Stepwise mutation of a nanobody against an alpha-glucosidase C-terminal domain-containing protein

The target was an alpha-glucosidase C-terminal domain-containing protein from Faecalibacillus, possibly a single domain of the full protein. The binding site lay across several of its strands and the adjoining loops. All structures and binding outcomes described here came from computational prediction, and none was measured.

Target sequence: MTLGKYELIMKDDENIYAYKRLYKDEEMIVYCNFSNQEVSYDASILKNEKILIQNYEKHQKGTLKPYESIVFYQKSRA

Starting nanobody sequence: QVQLQESGGGLVQAGGSLRLSCAASGNPDLIGLLGWYRQAPGKEREFVAAITYNGRTRYADSVKGRFTISRDNAKNTVYLQMNSLKPEDTAVYYCASLFGIYWGQGTQVTVSS

Co-folded model of the target and the binder:
Amino acid sequence: MTLGKYELIMKDDENIYAYKRLYKDEEMIVYCNFSNQEVSYDASILKNEKILIQNYEKHQKGTLKPYESIVFYQKSRA
Amino acid sequence: QVQLQESGGGLVQAGGSLRLSCAASGNPDLIGLLGWYRQAPGKEREFVAAITYNGRTRYADSVKGRFTISRDNAKNTVYLQMNSLKPEDTAVYYCASLFGIYWGQGTQVTVSS
């Protein structure tokens, strides 16, 4: 709870584990596909994002490949 | 950035048990999903198990029922309890964050017949 305060998002999705961390006017958003199938995620919260790190060479916005993890960074007020 | 340090590997007889630990440090934003992979000589690294910060788990079919992953969030440490070990479980075991964005150095597990 108190350590690294993870704000879970998409909590009801059985295949996706996602969370964000807020730092004043900045946020990091993490998406992980826990399945062996391609899945879709709602990208509407990504307004002015940059990819910080990922485990695939390329990312298609709104889609996660099997076991894809990706970390986004953005300003909270784009 | 994240540092992952494995411990607990060693030599064990078939049918035995071993518990691996992985201490995670660095950016707490990047350790929300932790897991284990393994690599036997001459084989590709393969997924073993993963656990989320809130306790969701996933296991490879080859280890289901024998291995248990758990984590202590206060210590940022993930554990792999390995029971009923087989010679086929012999490998270097790697801790990983976010399905392999960051990796530990590995710890050797050798199961003798």

Residues were numbered sequentially along each chain, without an antibody numbering scheme. In the starting model, the binder's CDR1 met target residues including Tyr6, Tyr19 and Arg21, its CDR2 lay against target Tyr17 and Phe34, and its CDR3 extended from target Val30 to Ile53 and Tyr67. Each step mutated the best binder so far, termed the parent, and was compared with it.

Step 1. Under L98F, affinity for the target was predicted to fall. In CDR3, Leu98 had rested against target Val30 and formed a backbone hydrogen bond to target Ser69. Phenylalanine kept both and added packing with target Cys32 and Ser69, while the binder's Phe99 lost its own contact with Cys32. The broader contact brought no benefit, and the starting design remained the parent.

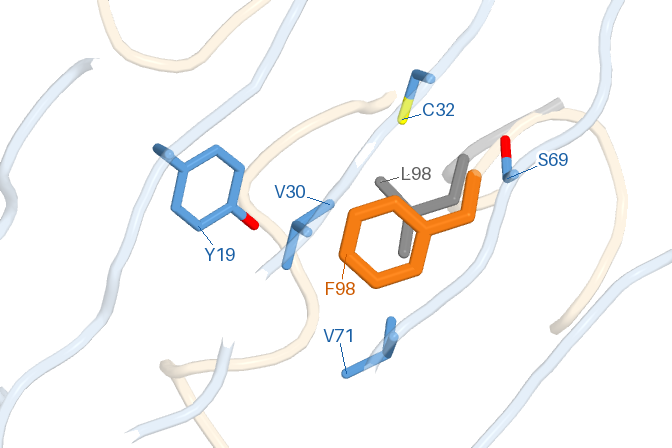
L98F near target Val30, Cys32 and Ser69, with the old side chain in gray, the new one in orange and target residues in blue. Only one of the repeated predictions is pictured each time, with dashes for its possible hydrogen bonds; only those that persist from model to model count as bonds in the text.

Step 2. For L98F+Y102F, predicted binding went down. Phe98 now also reached target Tyr19, and CDR3 position 102 touched target Ile53 with or without its hydroxyl. The contacts did not explain the decline, although both Phe98 variants had fared worse, suggesting that a ring suited this position less well than leucine. Neither mutation was kept.

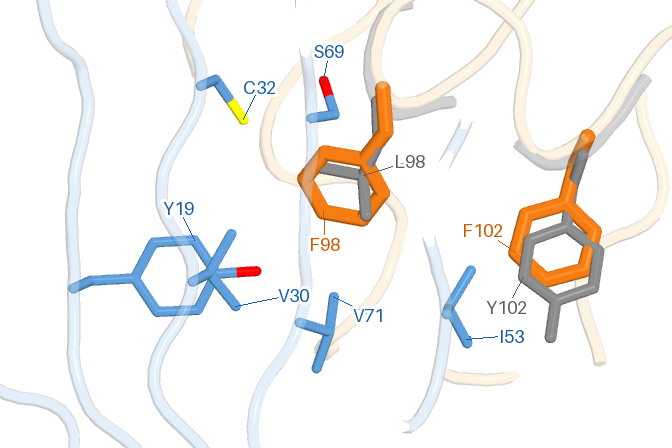
L98F+Y102F with target Tyr19, Val30, Cys32, Ile53 and Ser69.

Step 3. With T52F+R56F, the modelled complex seemed far more loosely bound, and the binder could not be placed reliably. In the parent's CDR2, Thr52 lay against target Tyr17 and Phe34, and Arg56 hydrogen-bonded to the backbone of target Glu14 and Ile16. A phenylalanine side chain cannot make such bonds and is much bulkier than threonine, so either mutation could have been responsible. The pair was discarded.

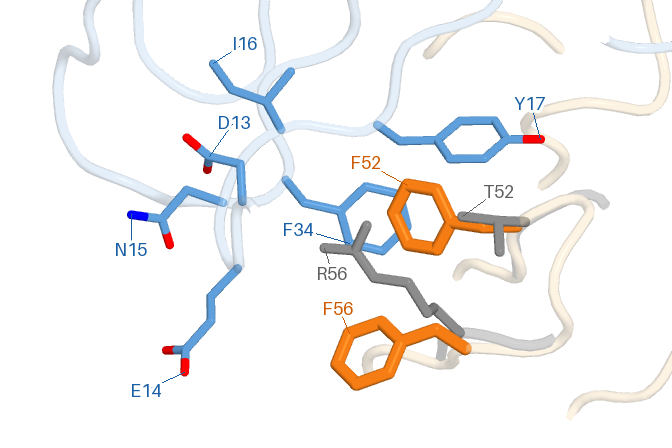
T52F+R56F laid onto the parent's pose, near target Glu14, Ile16, Tyr17 and Phe34.

Step 4. Under L33V+F99N, predicted affinity dropped sharply, and the binding geometry was uncertain. Leu33 of CDR1 had contacted target Tyr17, Cys32 and Phe34, while Phe99 of CDR3 covered target Cys32, Phe34 and Tyr67. Shortening one side chain and making the other small and polar may have uncovered this shared hydrophobic patch, but the two effects could not be separated. The parent was retained.

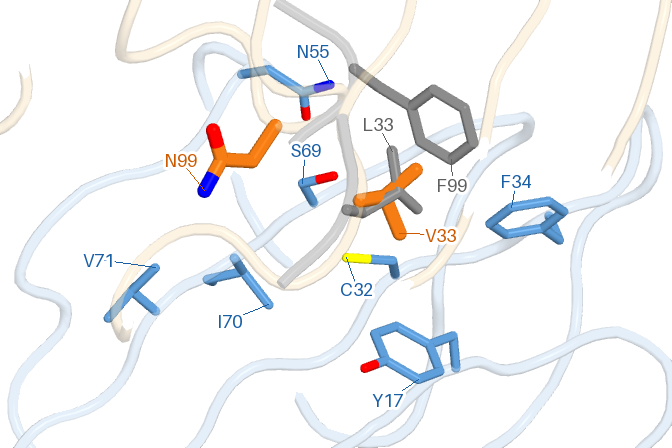
L33V+F99N laid onto the parent's pose, near target Tyr17, Cys32, Phe34 and Asn55.

Step 5. For P28R+L33R, computed binding fell steeply, with no dependable pose. In CDR1, the backbone of Pro28 had hydrogen-bonded to target Tyr6. Arginine in place of the binder's Leu33 would have brought a charge into a largely nonpolar patch, a plausible cause, although P28R may have contributed. Both were dropped.

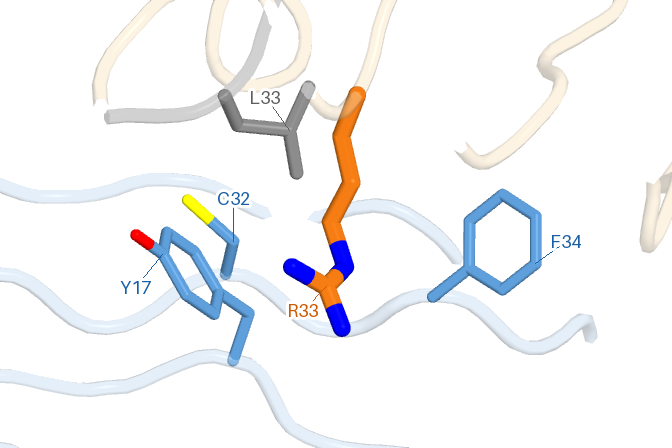
The L33R mutation beside target Tyr17, Cys32 and Phe34.

Step 6. With P28N, the complex seemed about as tightly bound in the model. The backbone hydrogen bond from this CDR1 position shifted from target Tyr6 to Arg21. One main-chain interaction had apparently compensated for another, which implied that proline was not essential. The mutation was not adopted.

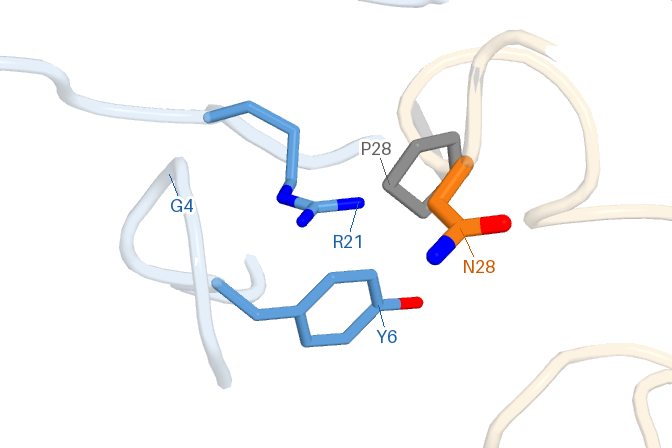
P28N near target Gly4, Tyr6 and Arg21.

Step 7. Under G32R, affinity was predicted to rise greatly. Gly32 of CDR1, having no side chain, had only grazed target Tyr6, Tyr17 and Tyr19. Arginine lay against Tyr6 and Tyr19, probably filling vacant space with a long chain and a flat, charged group well suited to aromatic rings. The binder's Leu98 lost contact with target Val30, but the variant nonetheless became the parent.

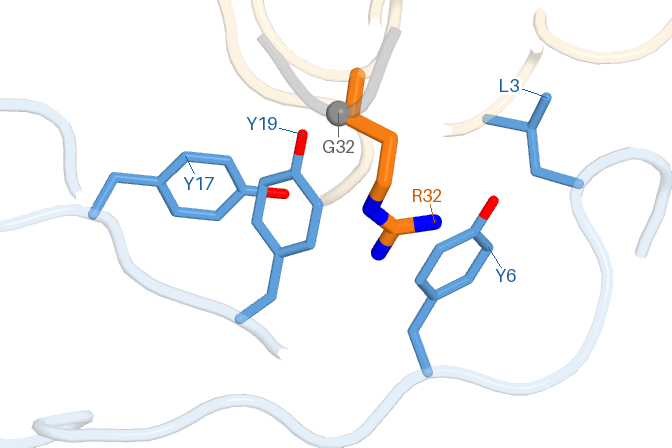
G32R among target Leu3, Tyr6, Tyr17 and Tyr19.

Step 8. For P28G+F99Y, predicted binding went down. Gly28 made a backbone hydrogen bond to target Tyr6, which Pro28 only brushed in this parent. Tyr99 kept its contacts with target Asn55 and Tyr67, but left Cys32 and Phe34 and bonded to the backbone of target Asn33. The hydroxyl may have drawn the ring off the hydrophobic patch, though glycine could also have loosened CDR1. Neither was kept.

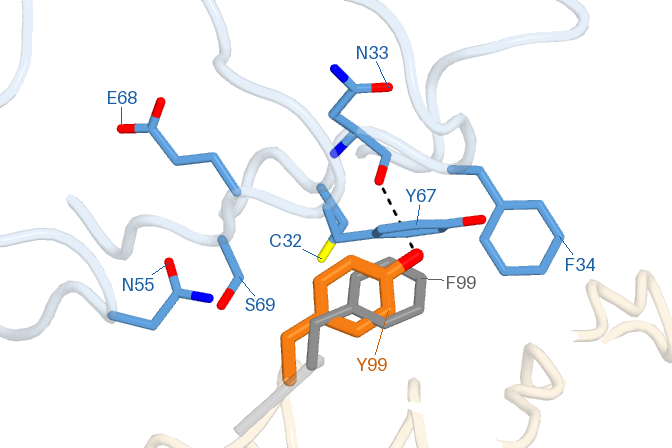
The F99Y mutation with target Cys32, Asn33, Phe34, Asn55 and Tyr67.

Step 9. With Y53L+N54E, the modelled complex seemed more tightly bound. In this parent, both CDR2 residues had been marginal to the interface, and Leu53 remained so. Glu54, however, reached target Leu8 and Tyr17 and hydrogen-bonded to Tyr17, as the binder's Arg32 now also did. The contacts pointed to the longer, acidic side chain, although the pairing left the credit uncertain. Both mutations were carried forward.

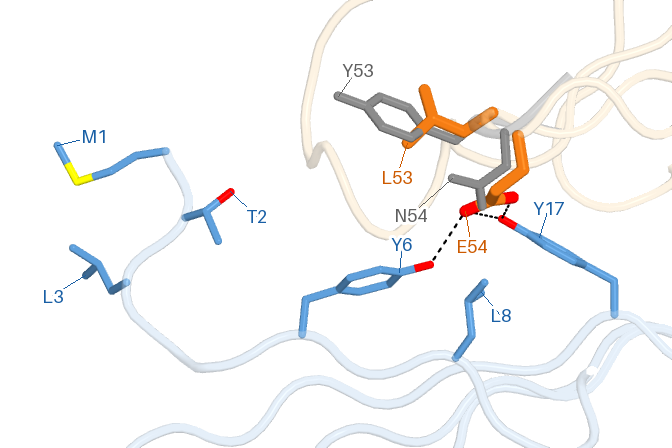
Y53L+N54E near target Tyr6, Leu8 and Tyr17.

Step 10. Under T52W, predicted affinity fell sharply. Tryptophan touched target Tyr17 and Phe34, as threonine had, but the binder's Glu54 lost target Leu8, and its Arg56 lost the bonds to the backbone of target Glu14 and Ile16. The large ring probably pushed the rest of CDR2 away, consistent with the earlier result for T52F+R56F. Thr52 was retained.

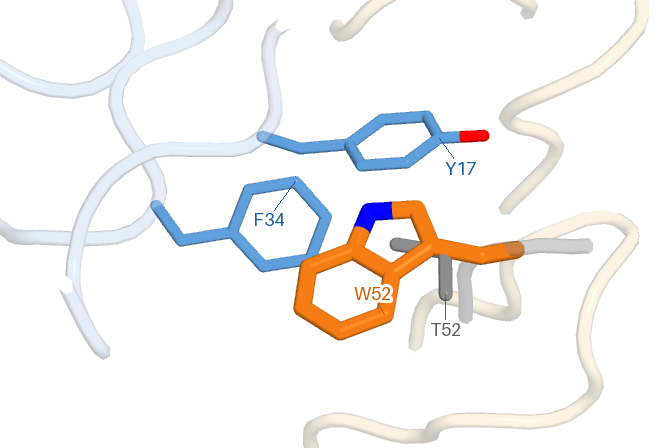
T52W beside target Tyr17 and Phe34.

Step 11. For D29I, computed binding stayed about level. Asp29 of CDR1 had formed a salt bridge with target Arg21. Isoleucine gave this up, kept the backbone bond to target Tyr19 and the contact with target Met28, and added packing against target Tyr6, Tyr19 and Val30. Hydrophobic contact appeared to offset the lost charge pair, and the parent was unchanged.

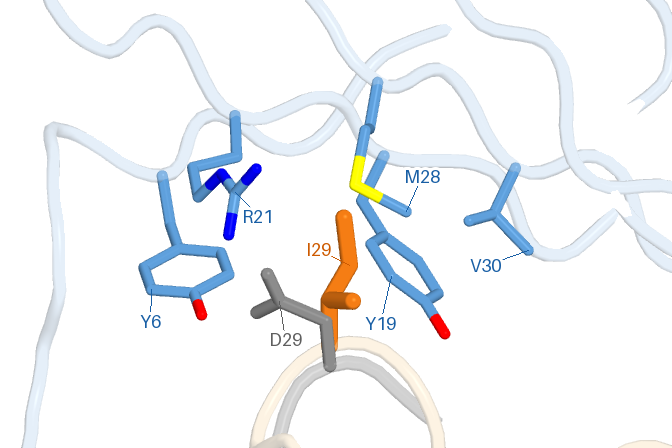
D29I among target Tyr6, Tyr19, Arg21, Met28 and Val30.

Step 12. With A50V+E54D, the complex seemed more loosely bound in the model. CDR2 position 50 touched target Phe34 as either residue. Asp54, one methylene shorter than glutamate, lost target Leu8 and the hydrogen bond to target Tyr17. The binder's Arg32 also lost its bond to Tyr17 and lay near the like charge of target Arg21. Insufficient reach was a likely cause, though A50V was not tested alone. The pair was discarded.

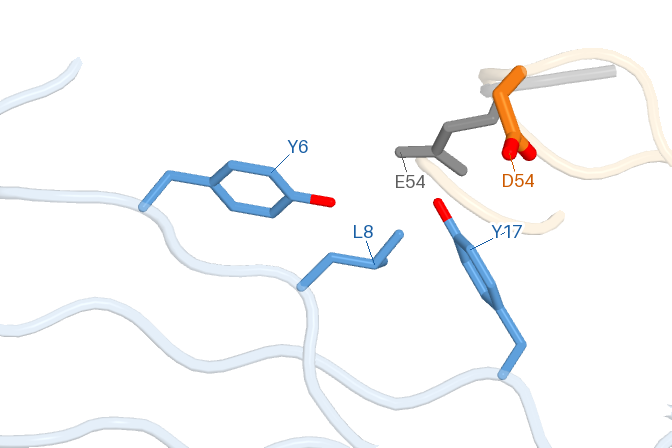
The E54D mutation near target Tyr6, Leu8 and Tyr17.

Step 13. Under P28F+L30I, affinity was predicted to decline. Both CDR1 residues had made only glancing contact in the parent. Phe28 settled against target Tyr6, whereas Ile30 had no consistent partner, losing leucine's faint contact with target Tyr19 and Val71. These small differences did not clearly account for the result, and neither mutation was kept.

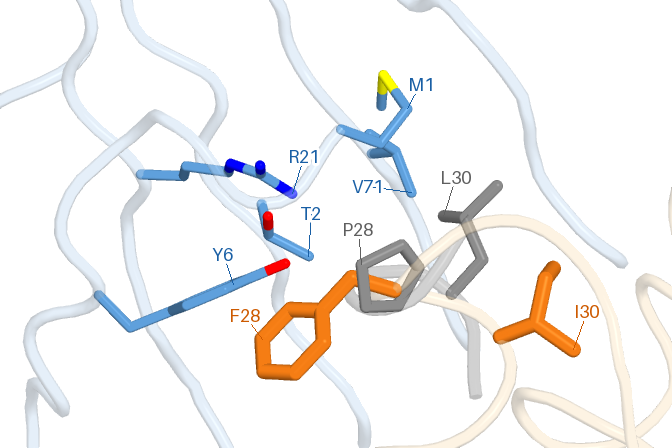
P28F+L30I with target Thr2, Tyr6, Arg21 and Val71.

Step 14. For L33V+L53F, predicted binding went up. The binder's Val33 kept target Tyr17 and Phe34 but no longer reached Cys32, and its Phe53 only skimmed Tyr17, like the leucine before it. The contacts did not explain the gain. Valine was evidently acceptable here, which cast suspicion on F99N in step 4, although the parent had since changed. This variant became the parent.

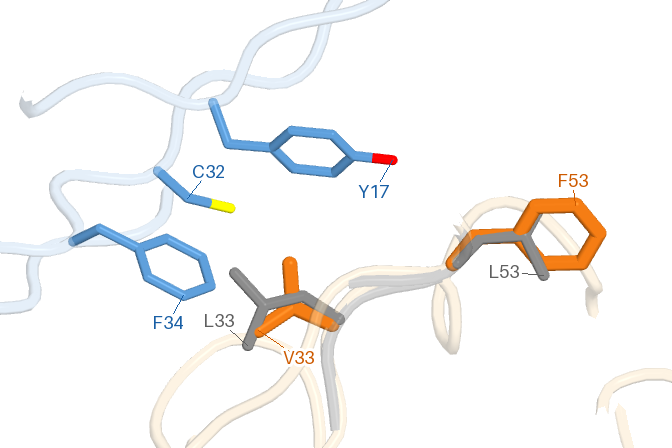
L33V+L53F near target Tyr17, Cys32 and Phe34.

Step 15. With T52M+F99V, the modelled complex seemed far more loosely bound. Both new side chains kept their predecessors' partners, and Val99 added target Ser69. However, the binder's Arg32 lost its hydrogen bonds to target Tyr6 and Tyr17, and its Leu98 lost the backbone bond to Ser69. Enlarging one side chain while shrinking the other may have shifted the binder on the site. Both were dropped.

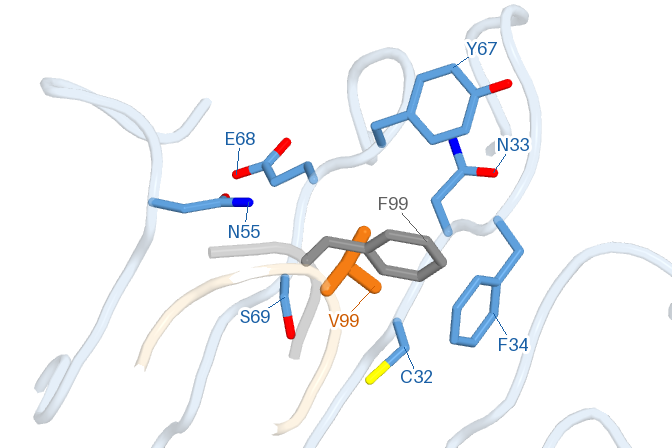
The F99V mutation with target Cys32, Phe34, Tyr67 and Ser69.

Step 16. Under E54M, predicted affinity went down. In this parent, Glu54 hydrogen-bonded to target Tyr6 and Tyr17, whereas methionine touched only target Leu8. As with aspartate, the binder's Arg32 lost its bond to Tyr17 and lay close to target Arg21. Together, these variants suggested that the position needed both length and a carboxylate, perhaps partly to hold Arg32 in place. Glu54 was retained.

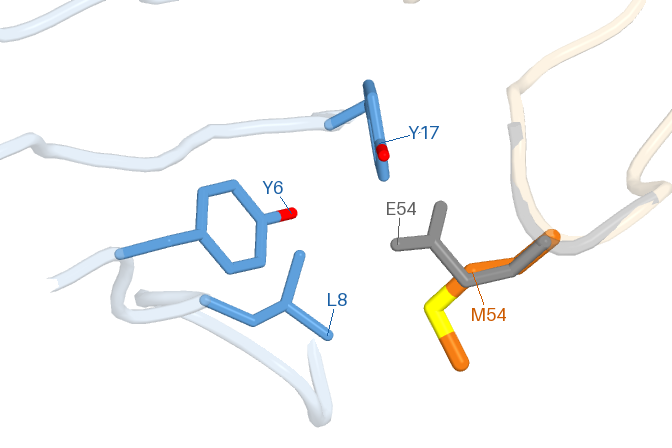
E54M near target Tyr6, Leu8 and Tyr17.

Step 17. For T52F+R56Y, computed binding fell steeply. Phe52 still met target Tyr17 and Phe34, but the binder's Val33 and Ala50 both lost Phe34. Tyr56 made no lasting contact, whereas arginine had bonded to the backbone of target Asp13 and Ile16. Crowding by the larger ring and the loss of these bonds could each have contributed. The parent was unchanged.

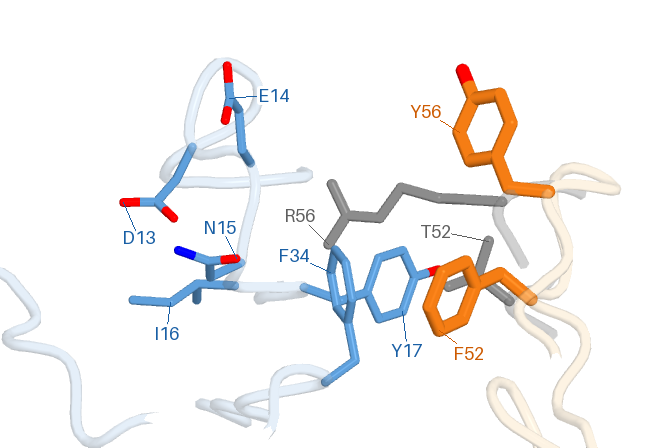
T52F+R56Y with target Asp13, Ile16, Tyr17 and Phe34.

Step 18. With R58K, the complex seemed about as tightly bound in the model. Arg58 of CDR2 had lain against target Phe34 and Ser35 and hydrogen-bonded to the Phe34 backbone. Lysine lost the bond and Ser35, but kept the Phe34 packing and gained target Tyr67. Either long, basic side chain appeared adequate, and the mutation was not adopted.

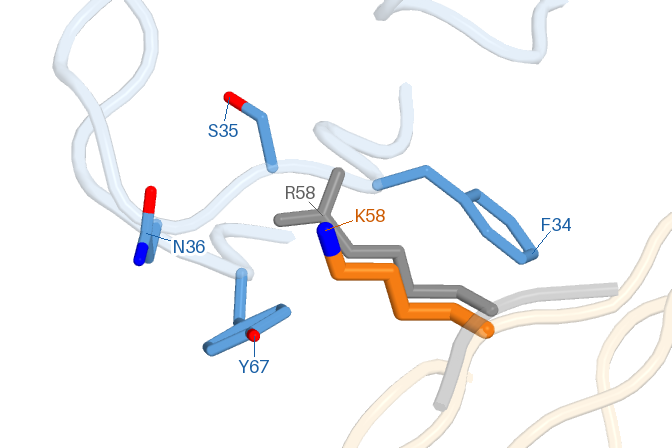
R58K near target Phe34, Ser35, Asn36 and Tyr67.

The best design overall was that of step 14, which differed from the start by G32R+L33V+Y53F+N54E. It was predicted to bind far better than the starting nanobody, and its interface was modelled with confidence.

Final nanobody sequence: QVQLQESGGGLVQAGGSLRLSCAASGNPDLIRVLGWYRQAPGKEREFVAAITFEGRTRYADSVKGRFTISRDNAKNTVYLQMNSLKPEDTAVYYCASLFGIYWGQGTQVTVSS

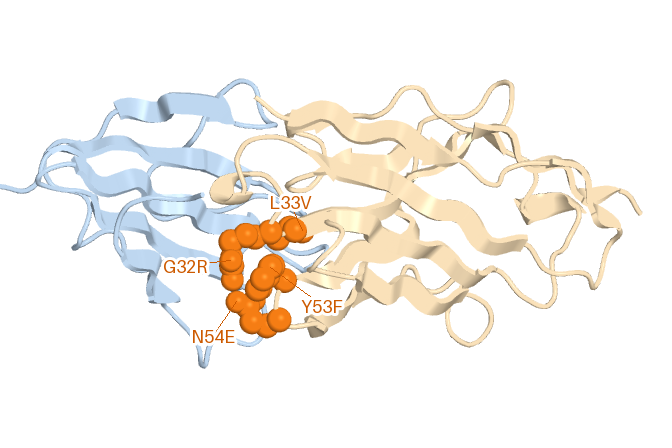
The whole final complex, with the target in pale blue, the binder in pale orange and the side chains that differ from the start as orange spheres.

The predictions favored a binder that engaged two aromatic regions of the target. At target Tyr6, Tyr17 and Tyr19, they favored long side chains able to both pack and hydrogen-bond: the binder's Arg32, which gave the largest gain, and its Glu54. Around target Phe34 and its neighbors, they favored compact residues at binder positions 33, 50 and 52, together with Phe99, although every replacement of Phe99 was tested in a pair. The binder's Arg56 bonded to the target backbone near Ile16, and its Leu98, Ile101 and Tyr102 completed the interface at target Ser69 and Ile53 to Asn55. There was more latitude at binder positions 28 (proline or asparagine), 29 (aspartate or isoleucine) and 58 (arginine or lysine).

Within the binder, the predictions argued most clearly against enlarging Thr52, placing a ring at position 98, and shortening Glu54 or removing its charge. Paired mutations also cautioned against a charge at position 33 and against replacing Arg56 with an aromatic residue. Additional contacts alone did not ensure better predicted binding, particularly when neighboring residues lost their hydrogen bonds.